Nanobody variants against a RelE/ParE family toxin

The target is a type II toxin-antitoxin system RelE/ParE family toxin from Opitutae: MQIRHLKEAVADARREYLFWQKQRAGLEKEFAEEFEAAIRAISLSPDGYVRVSKKRELRRFYEKRFHTQIIYEHLPEENLLQIVRVYNARMNPFRFVPEE

The starting nanobody, numbered sequentially along its chain, is: DVQLVESGGGLVQPGGSLRLSCAASGFTFSDYVMGWFRQAPGKEREFIGAINRSGDFTYYAVSEKGRFTISRDNSKNTLYLQMNSLRPEDTAVYYCAATRYYGGSLYHEDGADYWGQGTLVTVSS

Folding the sequences together gives this model.
């Protein structure tokens, strides 16, 4: 399985990393570890999480410790997993979840 | 001063293997995610892959086809790239990079905090 991080997702994840760093020194490293573990979990079961769009193959993974929402797309014909957006429960999901 | 110094490049025949090293100094190596890039003549720099701080999770580029293995030794402040089954299209300057964020940050080159100066690999008969 190939994994691709879209530029917006990388920027989103960096925003979350910096947010946790500001809350307490060391939390940013814990966030990064949980985020990477979430990517690993998605890659092992790419179709196992809730769909959030009927027009695209978009799904959402919820990381419980930091409340991180990961929007991803599984493209099985390309053997590809795309990380599309990353946001936290404190943020408005409308900005990150595609319209239905 | 931060330094990333690649070594191990050289001339190798098609089908051969080569191990590149990236020696790091001037920062706490174990606090950084590390990655490899390459740039063939006349082409844009291409992401190869990245490895997390502990070394137990690696990201590889979509174009990577299982011939390359990234590893690190935090006790030696050194990043490695093992390249097997080398082909002429692998001819490039190979660069290491460091970021304090996460491995996917290096999927795009503007996610790197530090860069090495590169080591040339030539695959030719």
């Amino acid at each position: 399985m190939q994994i691709r991080h879209l530029k917006e997702a990388v920027a989103d994840a960096r925003r979350e990393y910096l947010f946790w760093q500001k809350q307490r020194a060391g939390l940013e490293k814990e966030f990064a570890e949980e985020f990477e573990a979430a990517i690993r979990a998605i890659s092992l079961s790419p179709d196992g999480y809730v769909r959030v769009s009927k027009k695209r193959e978009l799904r959402r993974f919820y990381e419980k410790r930091f409340h991180t929402q990961i929007i991803y797309e599984h493209l099985p014909e390309e053997n590809l997993l795309q990380i599309v957006r990353v946001y936290n429960a404190r943020m408005n999901p409308f900005r990150f979840v595609p319209e239905e | 001063d931060v330094q990333l110094v690649e070594s191990g490049g050289g001339l190798v025949q098609p089908g051969g293997s080569l191990r590149l090293s990236c020696a790091a100094s001037g920062f706490t190596f174990s606090d950084y995610v590390m990655g490899w890039f390459r740039q063939a003549p006349g082409k844009e720099r291409e992401f190869i892959g990245a490895i997390n701080r502990s070394g137990d999770f690696t990201y590889y580029a979509v174009s990577e086809k299982g011939r390359f293995t990234i590893s690190r030794d935090n006790s030696k402040n050194t990043l490695y790239l093992q390249m097997n089954s080398l082909r002429p299209e692998d001819t490039a300057v190979y660069y290491c990079a460091a970021t304090r964020y996460y491995g996917g940050s290096l999927y795009h080159e503007d996610g790197a905090d530090y860069w090495g100066q590169g080591t040339l690999v030539t695959v030719s008969s």

All structures and binding outcomes described here are computed rather than measured.

The starting nanobody is the first baseline, and its R53, in CDR2, only grazes target Y17 and A32. Is it true that R53E would leave binding unaffected?

Result: No, predicted binding drops sharply, and the variant cannot be placed reliably on the target. Such light contacts do not explain the loss, though reversing the charge may bring repulsion from nearby target E36.

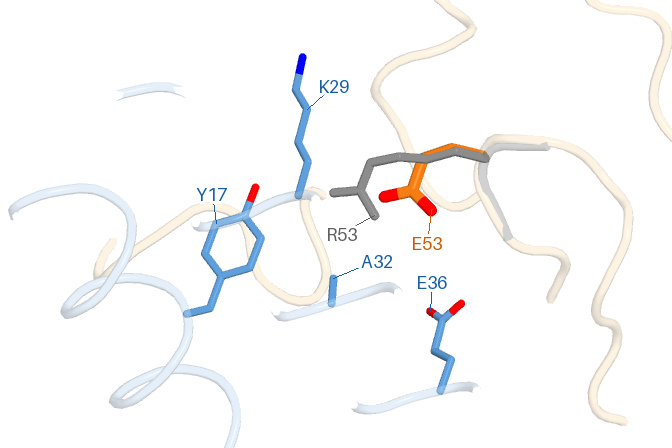
R53E overlaid on the baseline pose near target Y17, K29, A32 and E36, with the old side chain gray, the new one orange and target residues blue. Only one of the repeated predictions is pictured each time, with dashes for its possible hydrogen bonds; a bond that most other predictions lack is treated as absent in the text.

Binder Y59 in CDR2 rests against target H5, while D110 in CDR3 forms a salt bridge with target K7. Does Y59L+D110S make a better or a worse binder?

Result: A far worse binder is predicted, with no dependable pose. Leucine lacks the aromatic ring and serine the negative charge, so either change could be responsible.

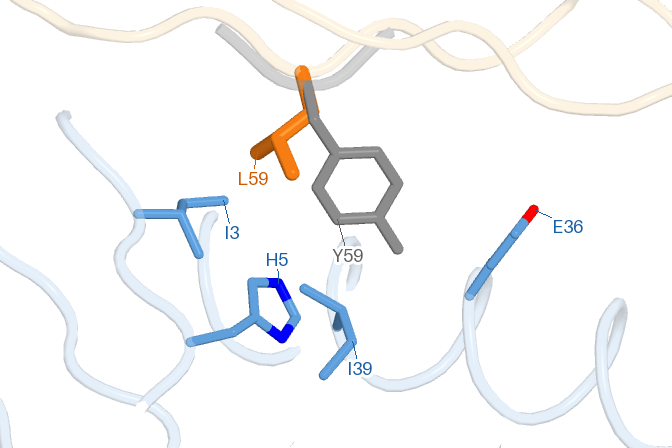
Y59L overlaid on the baseline pose near target I3, H5, E36 and I39.

Tighter or looser binding after D110Q alone, which gives the binder a neutral amide in place of the acid paired with target K7?

Result: Much looser, by prediction, and no clear binding mode emerges. Glutamine can form hydrogen bonds but cannot balance the charge of lysine, which suggests that the salt bridge matters in this baseline.

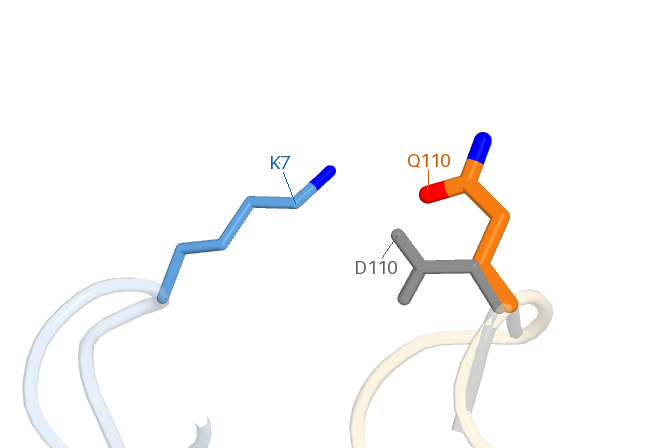
D110Q overlaid on the baseline pose beside target K7.

Binder D31 in CDR1 makes a salt bridge with target K29. Y102 in CDR3 hydrogen-bonds to target H5 and nestles against H5, A13, F35 and E36. Would D31T+Y102R leave binding unaffected?

Result: No, binding is expected to drop, and the pose is uncertain. The pair removes a salt bridge and puts a charge into a partly nonpolar site, and the two effects cannot be separated here.

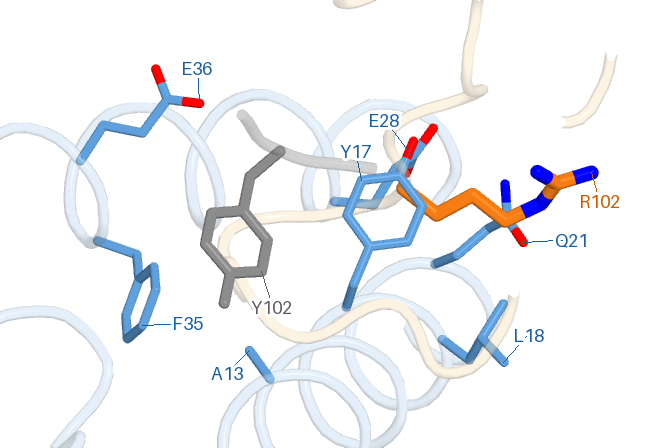
Y102R overlaid on the baseline pose, with target residues including A13, Y17, F35 and E36.

Binder H108 in CDR3 hydrogen-bonds to the backbone of target H5 and K7 and lies against K7 and V10. Is the binder better or worse with H108L?

Result: Worse, according to the prediction, with no reliable placement. Leucine offers nonpolar bulk but no side-chain hydrogen bonds, so the ring nitrogens of histidine are probably what is missed.

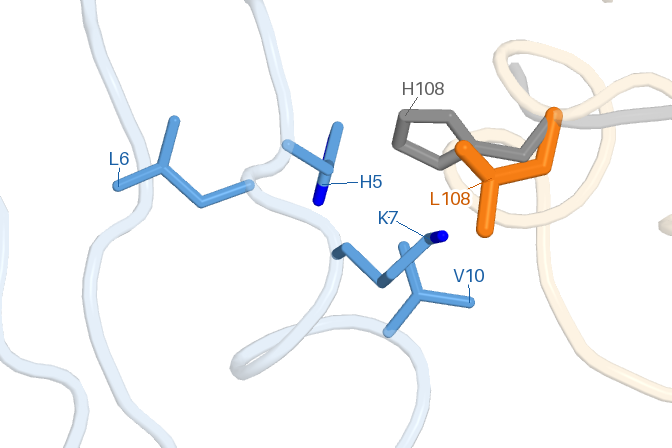
H108L with target H5, L6, K7 and V10.

Binder G104 in CDR3 just brushes target H5 and V10. Tighter or looser binding after G104E?

Result: Looser in the prediction, which settles on no firm pose. Glycine takes little room and permits unusual backbone angles, so glutamate may crowd the interface or strain the loop.

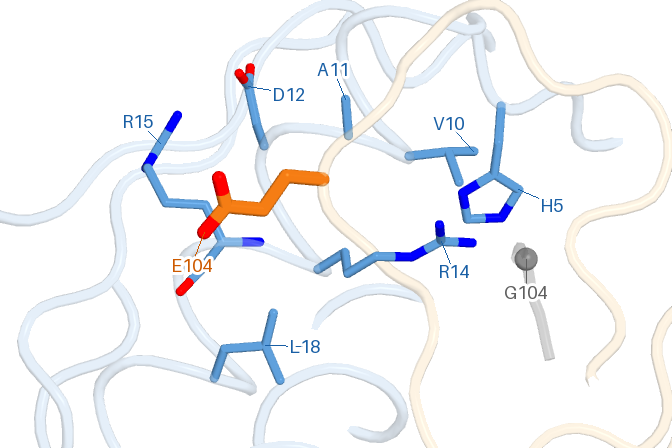
G104E overlaid on the baseline pose, with target residues including H5, V10 and R14.

Is it true that Y102K, replacing only the binder ring that sits among target H5, A13, F35 and E36, would leave binding unaffected?

Result: No, computed binding falls and the pose is unresolved. Lysine could in principle pair with target E36, but a flexible, charged chain seems a poor substitute for a flat ring that touches both strand and helices and hydrogen-bonds to H5.

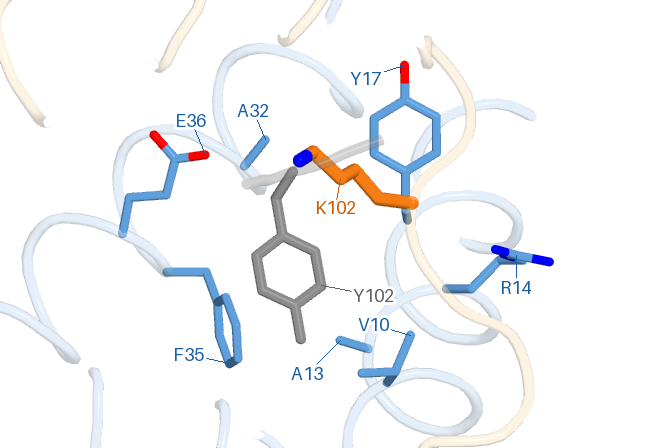
Y102K overlaid on the baseline pose, with target residues including A13, F35 and E36.

Does D110Y, which puts an aromatic ring where the binder has its salt bridge to target K7, make a better or a worse binder?

Result: A worse binder is predicted, without a trustworthy pose. The penalty is smaller than with glutamine, for reasons the contacts do not reveal, but both results point to the lost negative charge.

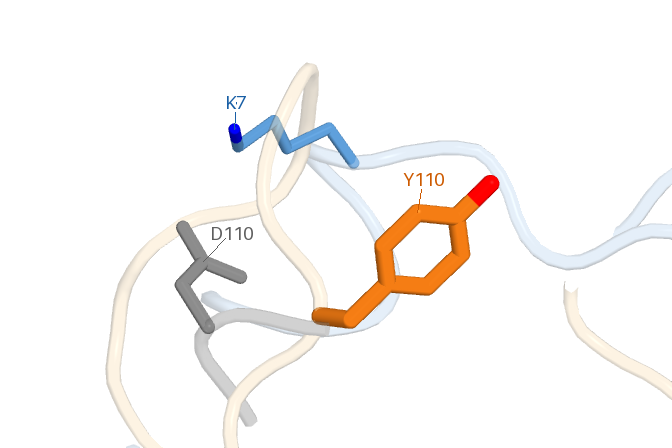
D110Y overlaid on the baseline pose beside target K7.

Tighter or looser binding after D31M+Y102R, which replaces the binder's acid facing target K29 and its ring among target H5, A13, F35 and E36?

Result: Looser, as modelled, with no convincing pose, so the starting design remains the baseline. The resemblance to Y102K suggests that a positive side chain suits position 102 poorly, although D31M may contribute.

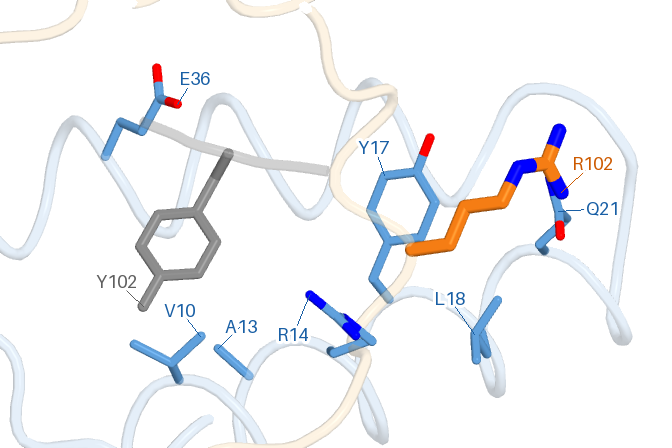
Y102R overlaid on the baseline pose, with target residues including A13, R14, Y17 and E36.

Binder Y107 in CDR3 leans on R4 and H5 in a strand of the target. Would Y107Q leave binding unaffected?

Result: No, predicted binding rises, and Y107Q joins the baseline. Q107 still touches target R4 and hydrogen-bonds to the backbone of I3 and H5. An amide can both donate and accept hydrogen bonds, which likely suits an exposed strand edge better than a ring does. The gain comes even though binder H108 loses its bond to the backbone of target K7.

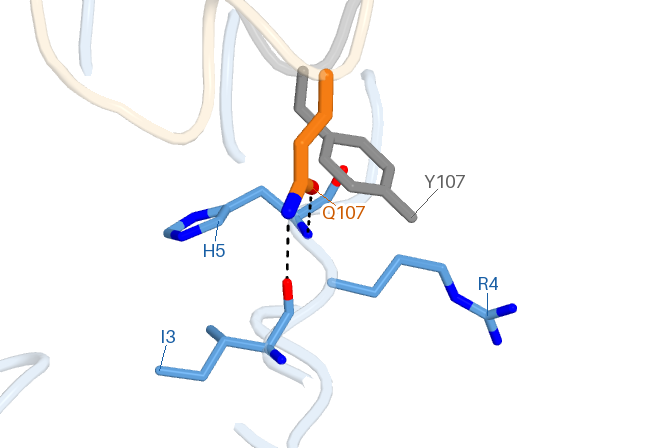
Y107Q with target I3, R4 and H5.

In this baseline, binder Y101 in CDR3 lies against R14 and Y17 on a target helix and hydrogen-bonds to R14. Is the binder better or worse with Y101R?

Result: Far worse, by prediction, and its placement is unclear. The likely causes are the loss of aromatic packing and the arrival of a positive charge beside target R14.

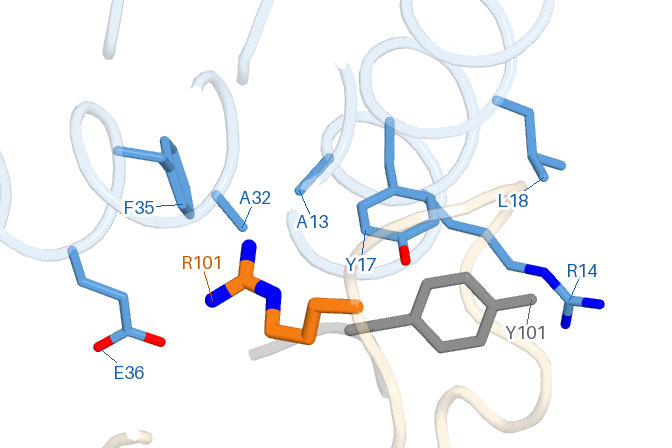
Y101R overlaid on the baseline pose, with target residues including R14, Y17 and L18.

Tighter or looser binding after G104F, which puts a large ring where the binder's glycine skims target H5 and V10?

Result: Much looser binding is predicted. F104 does reach target I3, H5 and I39, and binder Y101 gains contact with target L18. However, binder D56 loses its salt bridge to target R40, and binder Y59 and Y102 lose their packing against target I3 and H5, respectively. The ring appears to make room for itself at the expense of more useful interactions.

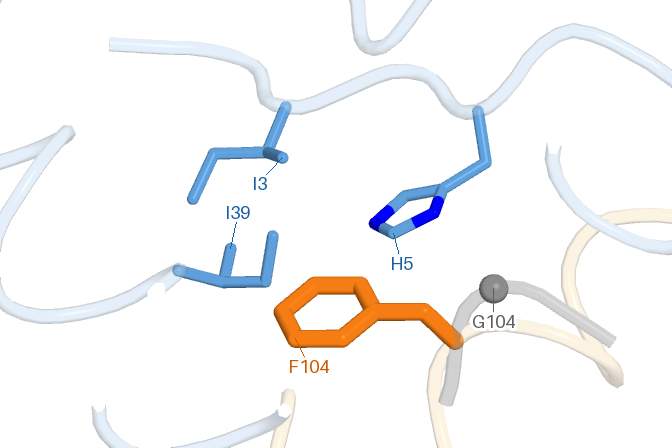
G104F with target I3, H5 and I39.

Is it true that G104A, adding a methyl group to that same binder glycine near target H5 and V10, would leave binding unaffected?

Result: No, modelled binding drops steeply, and no pose is well supported. With alanine, glutamate and phenylalanine all disfavored, the position probably needs the small size or backbone freedom of glycine.

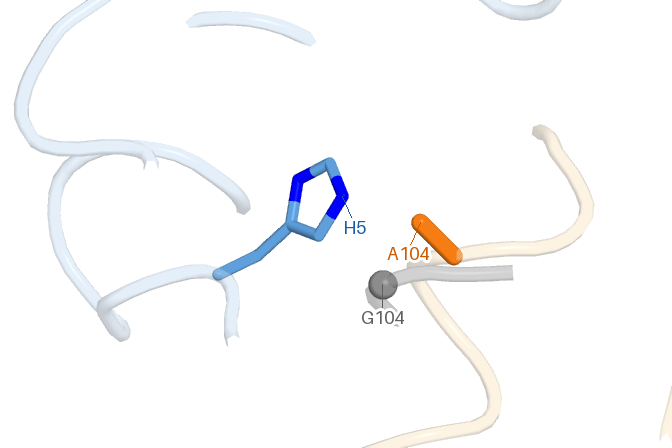
G104A beside target H5.

Binder D56 in CDR2 forms a salt bridge with target R40, and binder Y101 contacts target R14 and Y17. Does D56E+Y101Q make a better or a worse binder?

Result: A far worse binder is expected, with no dependable pose. Losing the ring at 101 would fit the Y101R result, but the longer acid at 56 could also misalign the salt bridge.

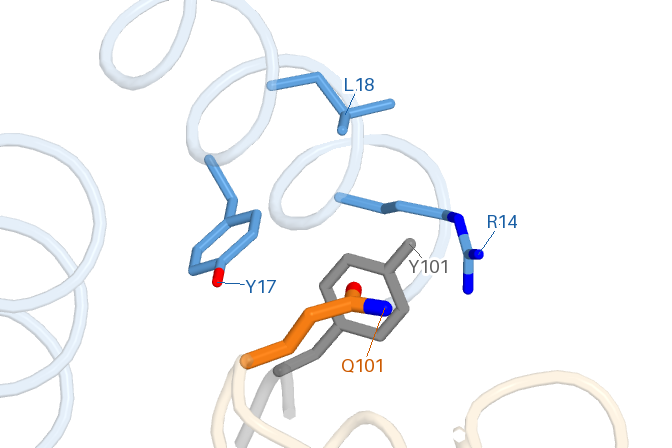
Y101Q with target R14, Y17 and L18.

Binder D56 pairs with target R40, while binder Q107 touches target R4 and bonds to the backbone of I3 and H5. Tighter or looser binding after D56Q+Q107N?

Result: Much looser, as computed. Q56 makes no lasting contact with the target. N107 rests on target H5 and keeps that backbone bond but loses the one to I3. The missing charge, the shorter reach of asparagine or both may account for the drop.

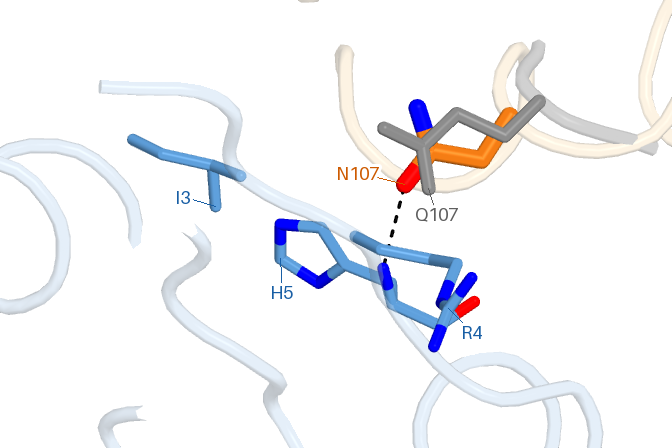
Q107N with target I3, R4 and H5.

With Q107 in place, binder D31 still pairs with target K29, and binder Y102 touches target H5, V10, A13, F35 and E36. Would D31T+Y102R leave binding unaffected on this baseline?

Result: No, predicted binding falls sharply, and the pose is again uncertain. The strand bonds from Q107 apparently cannot make up for losing the ring and the salt bridge together.

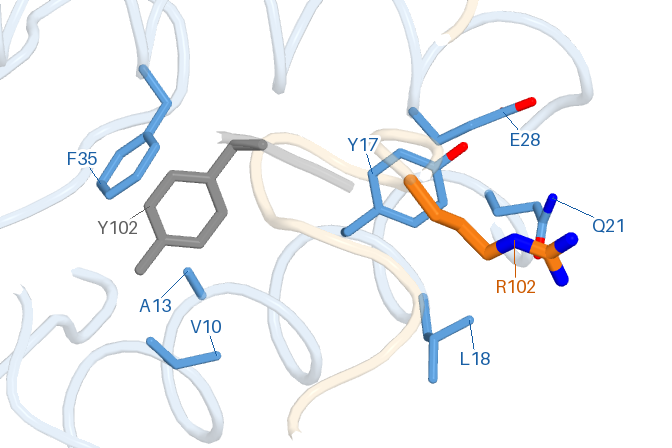
Y102R overlaid on the baseline pose, with target residues including V10, A13, Y17 and F35.

Is the binder better or worse with D31Y alone, which replaces the CDR1 acid that lies against target K29 and pairs with its charge?

Result: Neither; predicted binding stays comparable, and the baseline keeps D31. Y31 lies along target K29 without a salt bridge. Elsewhere, binder framework residue V62 gains a backbone hydrogen bond to target Q2, and binder H108 gains contact with target V10. The salt bridge seems replaceable, which points toward Y102R as the larger problem in the paired variants, though threonine and methionine at 31 are not tested alone.

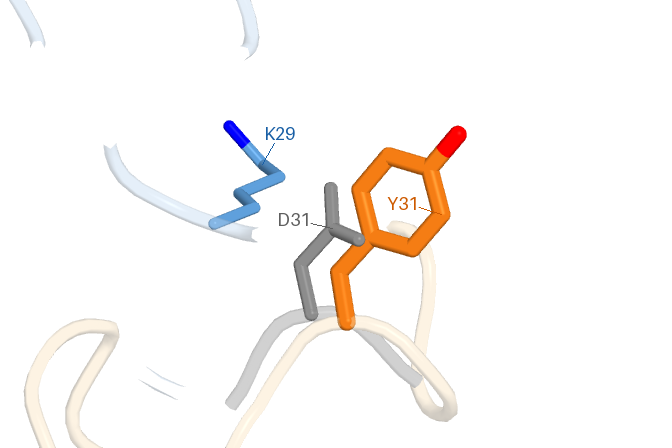
D31Y beside target K29.

Binder V33 in CDR1 makes only glancing contact with target E36. Tighter or looser binding after V33A?

Result: Tighter, by prediction, and V33A is carried forward with Y107Q. A33 has no persistent target contact, and binder Y101 loses its hydrogen bond to target R14, so the contacts do not explain the gain. A smaller side chain may simply leave more room around target E36.

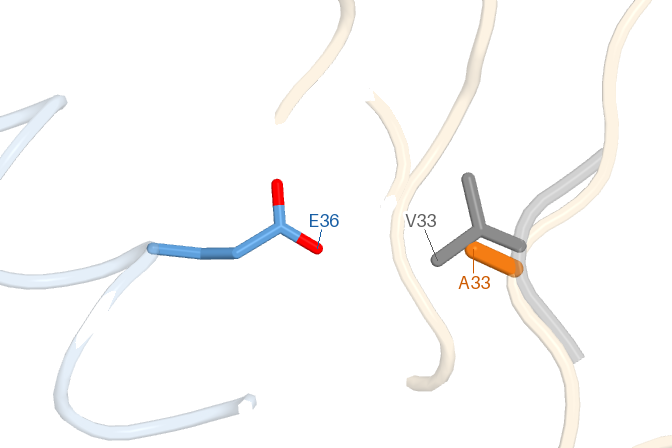
V33A beside target E36.

In CDR3, binder G103 hydrogen-bonds through its backbone to target E36, and binder G111 scarcely reaches target R14. Is it true that G103S+G111Q would leave binding unaffected?

Result: No, predicted binding rises, and both substitutions enter the baseline. S103 keeps the backbone bond and adds one from its hydroxyl to target E36, while Q111 settles against target V10. Either new contact could help, and neither substitution is tested separately.

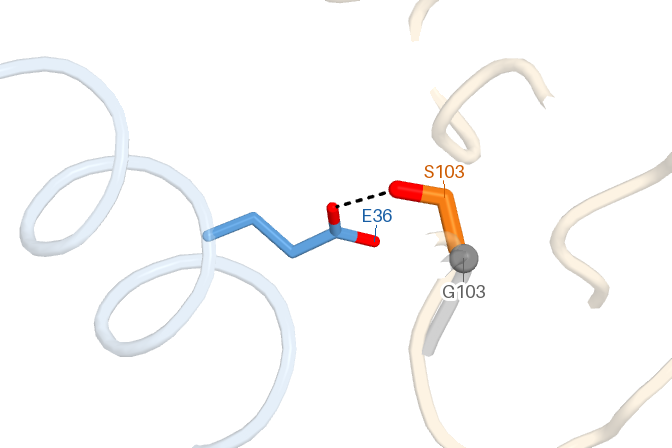
G103S beside target E36.

The best design overall carries V33A+G103S+Y107Q+G111Q. Its interface is modelled with confidence, and it is predicted to bind far better than the start: DVQLVESGGGLVQPGGSLRLSCAASGFTFSDYAMGWFRQAPGKEREFIGAINRSGDFTYYAVSEKGRFTISRDNSKNTLYLQMNSLRPEDTAVYYCAATRYYSGSLQHEDQADYWGQGTLVTVSS

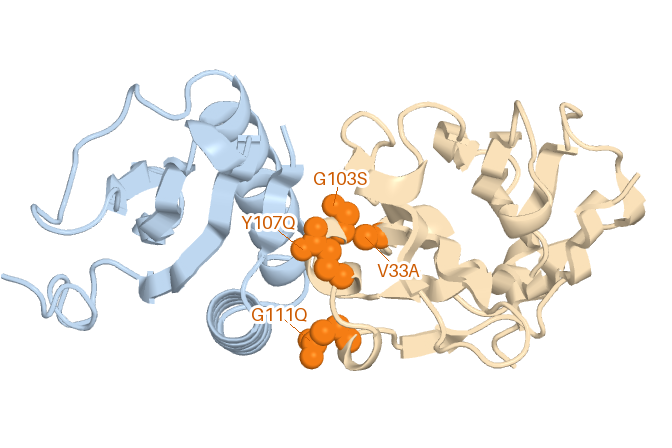
The final complex, with the target pale blue, the binder pale orange and side chains that differ from the start shown as orange spheres.

What does this target want from a binder? The predictions favor a CDR3 that bonds to the target's strand backbone and lays aromatic rings on its helices. That means glutamine at binder position 107 for the backbone of target I3 and H5, and histidine at 108 for the backbone of H5 and the surface of K7 and V10. Tyrosine is favored at 101, against target R14 and Y17, and at 102, among target H5, A13, F35 and E36. Glycine at 104 and alanine at 33 are preferred, as is the pair of serine at 103, bonding to target E36, and glutamine at 111, touching target V10.

CDR2 supports this with D56 paired to target R40 and the rings of F57 and Y59 covering target I3, H5 and R40, although no single substitution tests these positions. The predictions also favor keeping binder R53 and D110: replacing either is costly in the starting design, even though neither is among the final design's main contacts. Position 31 accepts aspartate or tyrosine.

The predictions disfavor positive side chains in place of the tyrosines at 101 and 102, an acid at 53, neutral replacements at 110, leucine at 108, and added bulk at 104, even when that bulk makes new contacts.